# Substitutions in a minibinder against UPF0398 protein NCTC10713_01148

The target is UPF0398 protein NCTC10713_01148: MVSVLIVGYRNFDLGIFNDKDPRIKIIKKAIQRDLTRLLEEGAEWLIFTGNLGFEVWTLEVAKELQQDYDFQIATIFTFENQGESWNEANQEKLSRFKQVDFVKYAYPHYENPSQFRDYNHFLLSNTDGAYIFYDEENETNLKHLYQMMKKQEQYFIKQLTFDDLNEVAENFSEN

The starting binder: SHDELFNKLLEIARKSYEEYLKYLNAGEEAFAKAIAEFKGSLDTAKQILLANGVTEDDADIDIEVIGDYIF

Here is the predicted structure of the unmutated complex.
Amino acid sequence: MVSVLIVGYRNFDLGIFNDKDPRIKIIKKAIQRDLTRLLEEGAEWLIFTGNLGFEVWTLEVAKELQQDYDFQIATIFTFENQGESWNEANQEKLSRFKQVDFVKYAYPHYENPSQFRDYNHFLLSNTDGAYIFYDEENETNLKHLYQMMKKQEQYFIKQLTFDDLNEVAENFSEN
Amino acid sequence: SHDELFNKLLEIARKSYEEYLKYLNAGEEAFAKAIAEFKGSLDTAKQILLANGVTEDDADIDIEVIGDYIF
């Protein structure tokens, strides 16, 4: 549990398009709980892929937690030209994933689907476990990586679900 | 070629996404329609890939990578 892969729904998958959406606060509270637990259990590296949504919110919490915990953040982008034509707001979020302790690019650009399969295999082979925001009741293309994780022997999976978020929302309101 | 088809589909998806972004503050019904149209464009892109002999697994990867390029 030394290195933890961070993946999850994009904001588009969740229908969250405004940075002031109240759901973000609930999600980030859950992230703070779960990351704190992972760090206390010995996590030393958090590994991002540079996607919007869950990964951005997790990076924000992780940077706050670096004030209290000794760990490093890496981003392993799929392609060197990823985000080249994103709008300015999304390019600003992409730049945050470059302002981390380690940055790597797997390929210069997309050529064929085998690159993506090899990239996913590389991510799983080079991490001890994952923190994933994915719910089997709300399938996206993230299901493919999730299924690979479940097949990998001795791979730890910390999963955030909508039920977990409902629980956090209830406790957050009471406190 | 696959590269040519992929890049054409990527540009179509990007334009659809940019159009969708114009509706972020347009009210709930207009925004829901814009989301549905963008999702429909991704479904169409997948069907075009399948019609051109791309396997379903490879088409799913192509659509995922299109998302990675336009978000």

All structures here are predictions, and changes in binding are calculated from them rather than measured.

## F71->Q

What happens when the phenylalanine at the binder's C-terminus becomes a polar glutamine? Predicted binding stays about the same, so the start remains the best design so far.

F71 rests against target R10 and F12, with a backbone hydrogen bond to W86. Q71 instead meets target L52 and W86, and its backbone bonds to N87 and N90. Binder E64 and Y69 lose contacts, so gains and losses may cancel.

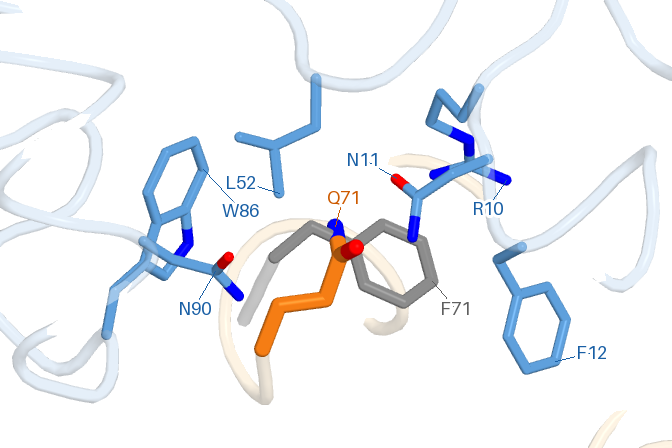
F71->Q, with the old side chain in gray, the new one in orange, and target residues including R10, F12, L52 and W86 in blue. Only one of the repeated predictions is pictured each time, with dashes for its possible hydrogen bonds; the discussion ignores those that don't recur across predictions.

## I70->L

Does it matter whether position 70, in the binder's third helix, holds isoleucine or leucine? The calculation has no real preference, and I70 stays. Both isomers only graze target W86, so moving the side chain's branch probably changes little at the interface.

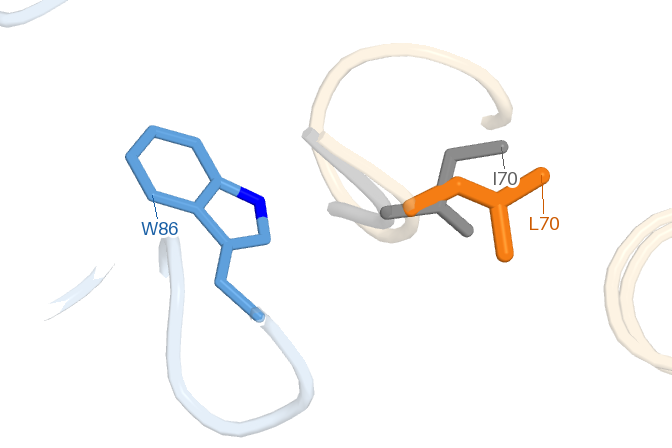
I70->L beside target W86.

## H2->F

How does phenylalanine fare in place of histidine at the beginning of the binder's first helix? This mutant is expected to be a weaker binder and is dropped.

H2 lightly brushes the target from Y110 to P113, a partly polar stretch that may suit histidine better. The mutant cannot be placed reliably on the target, however, so contacts cannot confirm this.

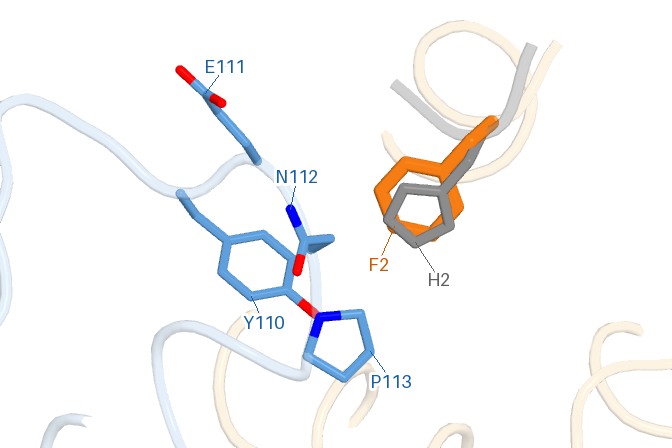
H2->F with target Y110, E111, N112 and P113.

## F6->Y and I61->Y

What if tyrosines enter the binder's first and third helices together? The pair is inferior by the score, and neither is kept.

Binder F6 lies against target Y110, while I61 nestles among target P113, F116 and R117. Tyrosine adds a hydroxyl at both sites and considerable bulk at 61. Crowding is plausible, but the mutant's modelled position is uncertain, and either substitution could be responsible.

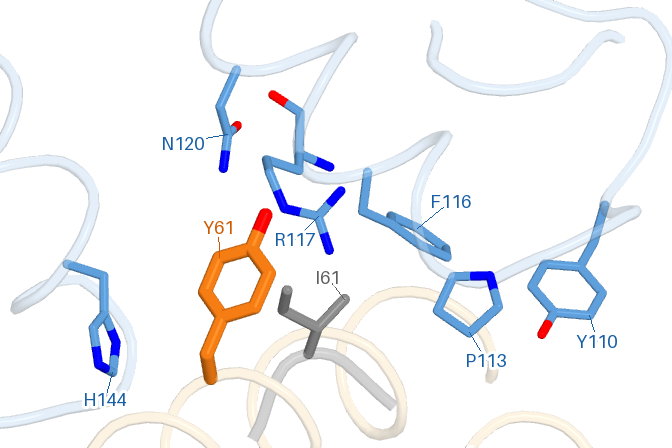
I61->Y amid target residues including P113, F116 and R117.

## D58->S and I70->L

What comes of removing a negative charge at one end of the binder's third helix and placing leucine at the other? Predicted binding is weaker, so both are set aside.

D58 touches target P113 and forms a salt bridge with R117, which neutral serine cannot do. The mutant yields no dependable complex to inspect. Still, I70->L alone makes little difference, which points to D58->S as the likely cause.

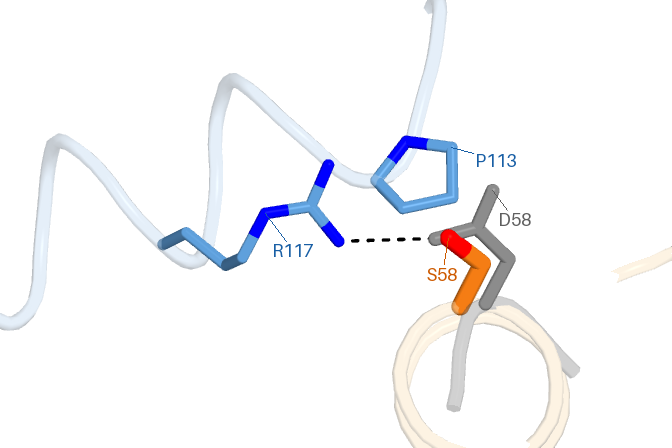
D58->S near target P113 and R117.

## F38->Y

How does the binder respond to a hydroxyl on F38, in its second helix? The calculation disfavors it, and phenylalanine stays.

F38 makes a nonpolar contact with target F12. Burying a hydroxyl there without a partner could be costly, although this is conjecture without a trustworthy model of the mutant complex.

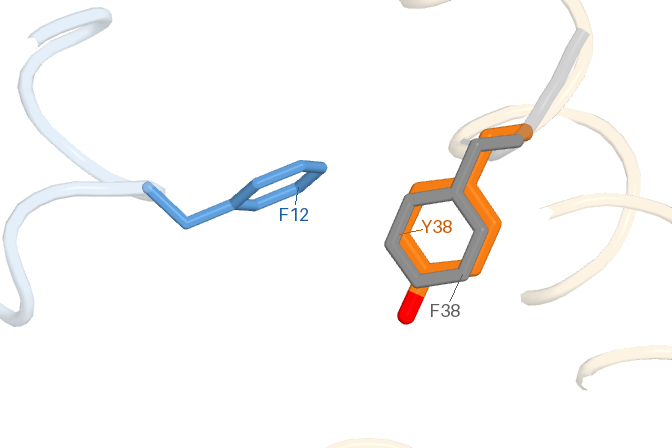
F38->Y next to target F12.

## Y20->F

And what of removing a hydroxyl from Y20, in the binder's first helix? Predicted binding is stronger, and this mutant becomes the best design so far.

Both rings lean on target F17, so the contacts alone do not explain the gain. Phenylalanine may suit this nonpolar neighbor because it has no hydroxyl to pull out of water.

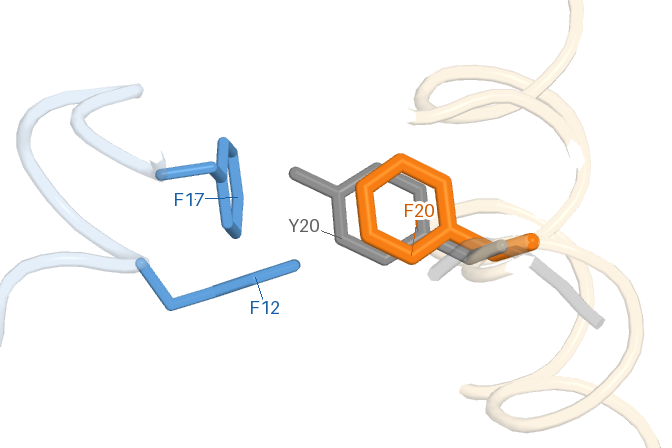
Y20->F with target F12 and F17.

## D68->I

With F20 in place, what follows from trading aspartate for hydrophobic isoleucine in the binder's third helix? The mutant is superior by the score, and I68 is carried forward.

D68 forms a salt bridge with target R10. I68 gives that up and settles against target F79 and Q82, preserving the backbone hydrogen bond to W86. The new packing apparently outweighs both the salt bridge and a lost contact between binder E64 and target N141.

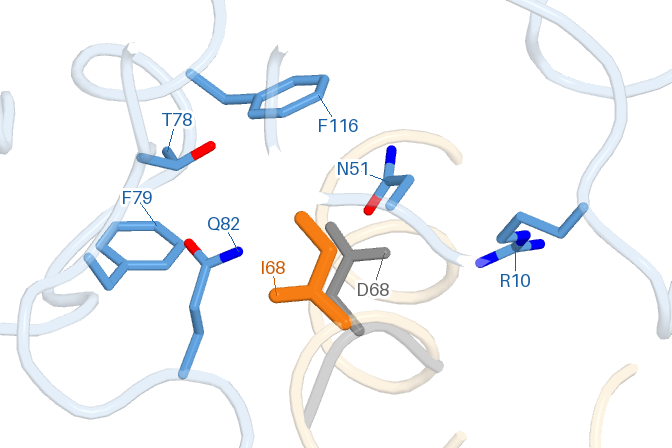
D68->I among target residues including R10, F79 and Q82.

## H2->L and V65->Q

Suppose the binder takes a leucine in its first helix and a glutamine in its third: which way does the prediction move? This mutant is expected to be a far weaker binder and is discarded.

L2 finds no consistent partner where H2 skims the target. Q65 retains valine's contacts with target F79 and Y110 and adds F116, but puts a polar amide among aromatic rings. Binder E64, I68 and Y69 also lose touch with target F116, F79 and Q82, respectively. That suggests Q65 disturbs the helix's fit, though its effect is not separated from that of L2.

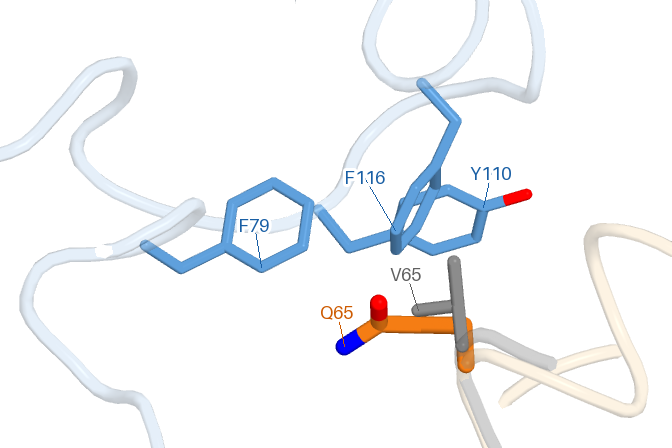
V65->Q with target F79, Y110 and F116.

## E64->V and V65->M

How do adjacent nonpolar substitutions in the binder's third helix compare with the best design so far? They are disfavored by the calculation, so E64 and V65 remain.

V64 keeps the contact with target F116 and adds N141, while M65 reaches target F116 as well as F79 and Y110. Yet binder D60 loses its hydrogen bonds to target N141 and H144, and I68 parts from target F79. Together the substitutions may shift the helix, gaining local contacts at their neighbors' expense.

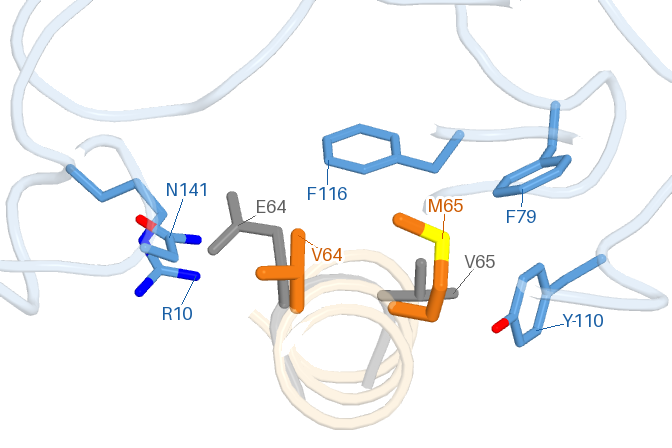
E64->V and V65->M with target R10, F79, Y110, F116 and N141.

## Y69->W and F71->L

What about a larger ring late in the binder's third helix, paired with leucine at the terminus? Predicted binding weakens, and neither is adopted.

W69 still touches target F79 and N81, but lacks tyrosine's contacts with Q82 and Y110, including the hydrogen bond to the Y110 backbone. The bond to target N81 also goes. L71 holds on to target F12 but loses R10 and the backbone bond to W86. Binder Y17 newly meets target F12, but D60 loses its bond to target H144. Either substitution could account for the decline.

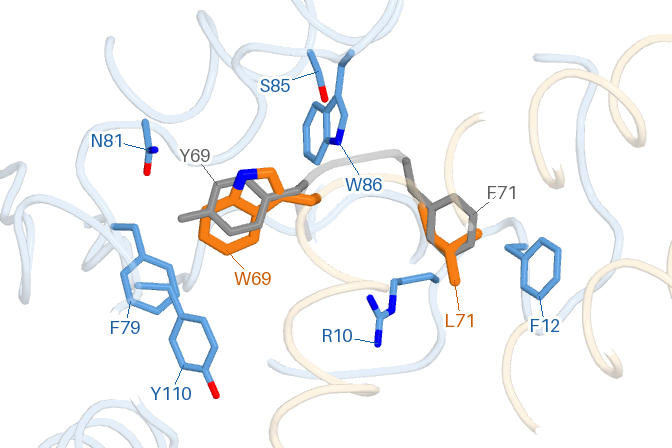
Y69->W and F71->L with target residues including R10, F12, N81 and Y110.

## D3->Q

Does neutralizing an aspartate early in the binder's first helix have an effect? The mutant is roughly level by the score, so D3 is retained.

Either side chain makes only glancing contact with target E111, so any repulsion relieved is probably small. A new contact between binder H2 and target P113 brings no clear benefit.

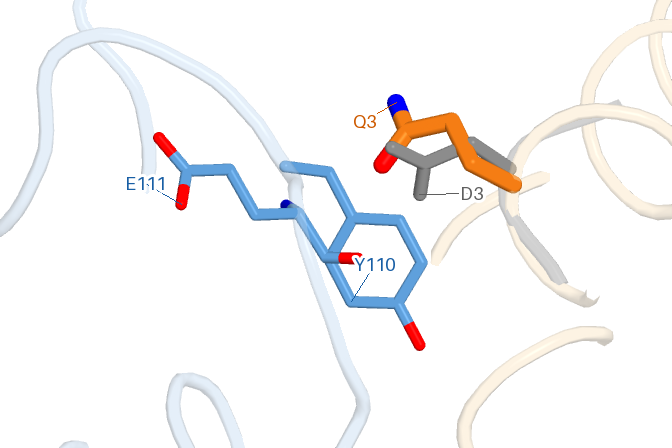
D3->Q near target Y110 and E111.

## I35->L and F71->Q

What does the terminal glutamine do when accompanied by leucine in the binder's second helix? The calculation favors this pair, and both join F20 and I68 in the best design so far.

I35 just reaches target F17, whereas L35 also brushes F12 and G15. Q71 gives up target F12 but lies against R10, L52 and W86. Its amide hydrogen-bonds to target N51 and the L52 backbone, which a phenyl ring cannot do. Elsewhere, binder Y17 meets target F17, and binder K39 trades packing against target F12 for a bond to its backbone.

F71->Q alone is neutral in the starting design, so the gain could come from L35, from the pairing, or from Q71 sitting differently now that F20 and I68 are present.

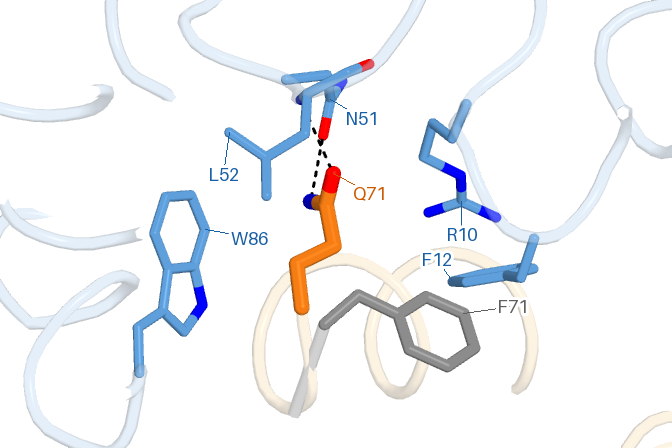
F71->Q with target R10, F12, N51, L52 and W86.

## Y69->S

What happens if position 69 in the binder's third helix keeps a hydroxyl but has no ring? Predicted binding is far weaker, and Y69 stays.

Tyrosine spans target F79, N81, Q82 and Y110, hydrogen-bonding to N81 and the Y110 backbone. Serine retains only a backbone bond to target S85. It is probably too short to fill this space or deliver its hydroxyl to the same partners.

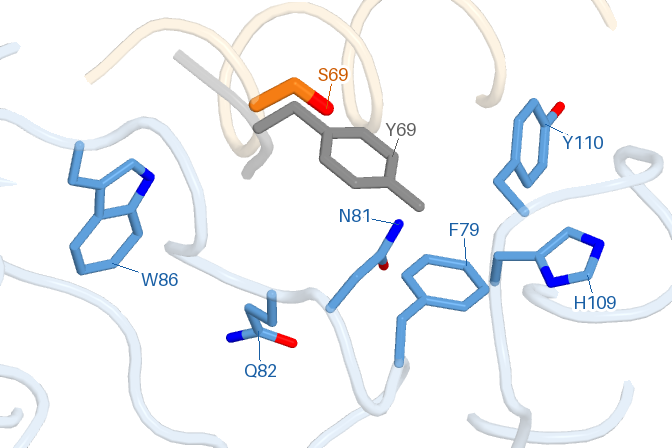
Y69->S with target residues including F79, N81, Q82 and Y110.

## F20->Y and L35->F

How does restoring tyrosine in the binder's first helix combine with a new ring in its second? The mutant is inferior by the score and is not kept.

Y20 touches target F17 just as F20 does, and F35 presses more fully than leucine against target F12, G15 and F17. Binder K39, however, loses its bond to the target F12 backbone. The earlier preference for F20 suggests that the hydroxyl contributes to the loss, leaving the effect of F35 unresolved.

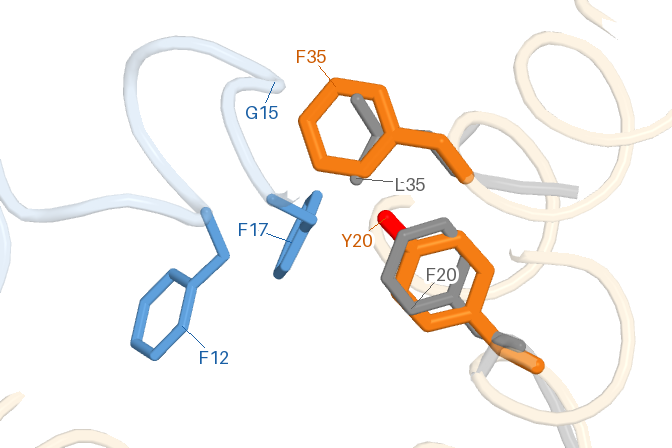
F20->Y and L35->F with target F12, G15 and F17.

## What the target wants from a binder

The best design overall carries Y20->F, I35->L, D68->I and F71->Q, and its predicted binding is far stronger than that of the start.

Its sequence: SHDELFNKLLEIARKSYEEFLKYLNAGEEAFAKALAEFKGSLDTAKQILLANGVTEDDADIDIEVIGIYIQ

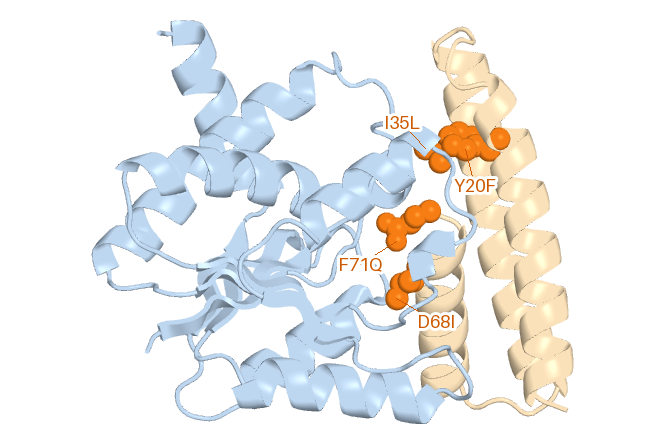
The whole complex, with the target in pale blue, the binder in pale orange, and the side chains that differ from the start as orange spheres.

In this confidently modelled interface, the binder's third helix carries most of the contacts. The predictions favor tyrosine at 69, combining a ring with hydrogen bonds to target N81 and Y110. They also favor branched nonpolar side chains at 61 and 65, facing target F79, Y110, P113 and F116, and isoleucine over aspartate at 68. Polar contacts flank this core: binder D58 pairs with target R117, D60 with target N141 and H144, and Q71 with target N51 and L52.

A second patch, target F12 and F17, meets the binder's first two helices. Here the calculation prefers phenylalanine to tyrosine at binder positions 20 and 38. Leucine at 35 is supported only together with Q71, while peripheral positions 3 and 70 tolerate the substitutions tried.

The predictions argue against shrinking binder Y69 or putting phenylalanine at position 2. With less certainty, since the evidence comes from paired substitutions, they also discourage removing the charge at 58, enlarging 61, or placing a longer or polar side chain at 65. Extra contacts at one position tend to be disfavored when they come at the cost of packing and hydrogen bonds nearby.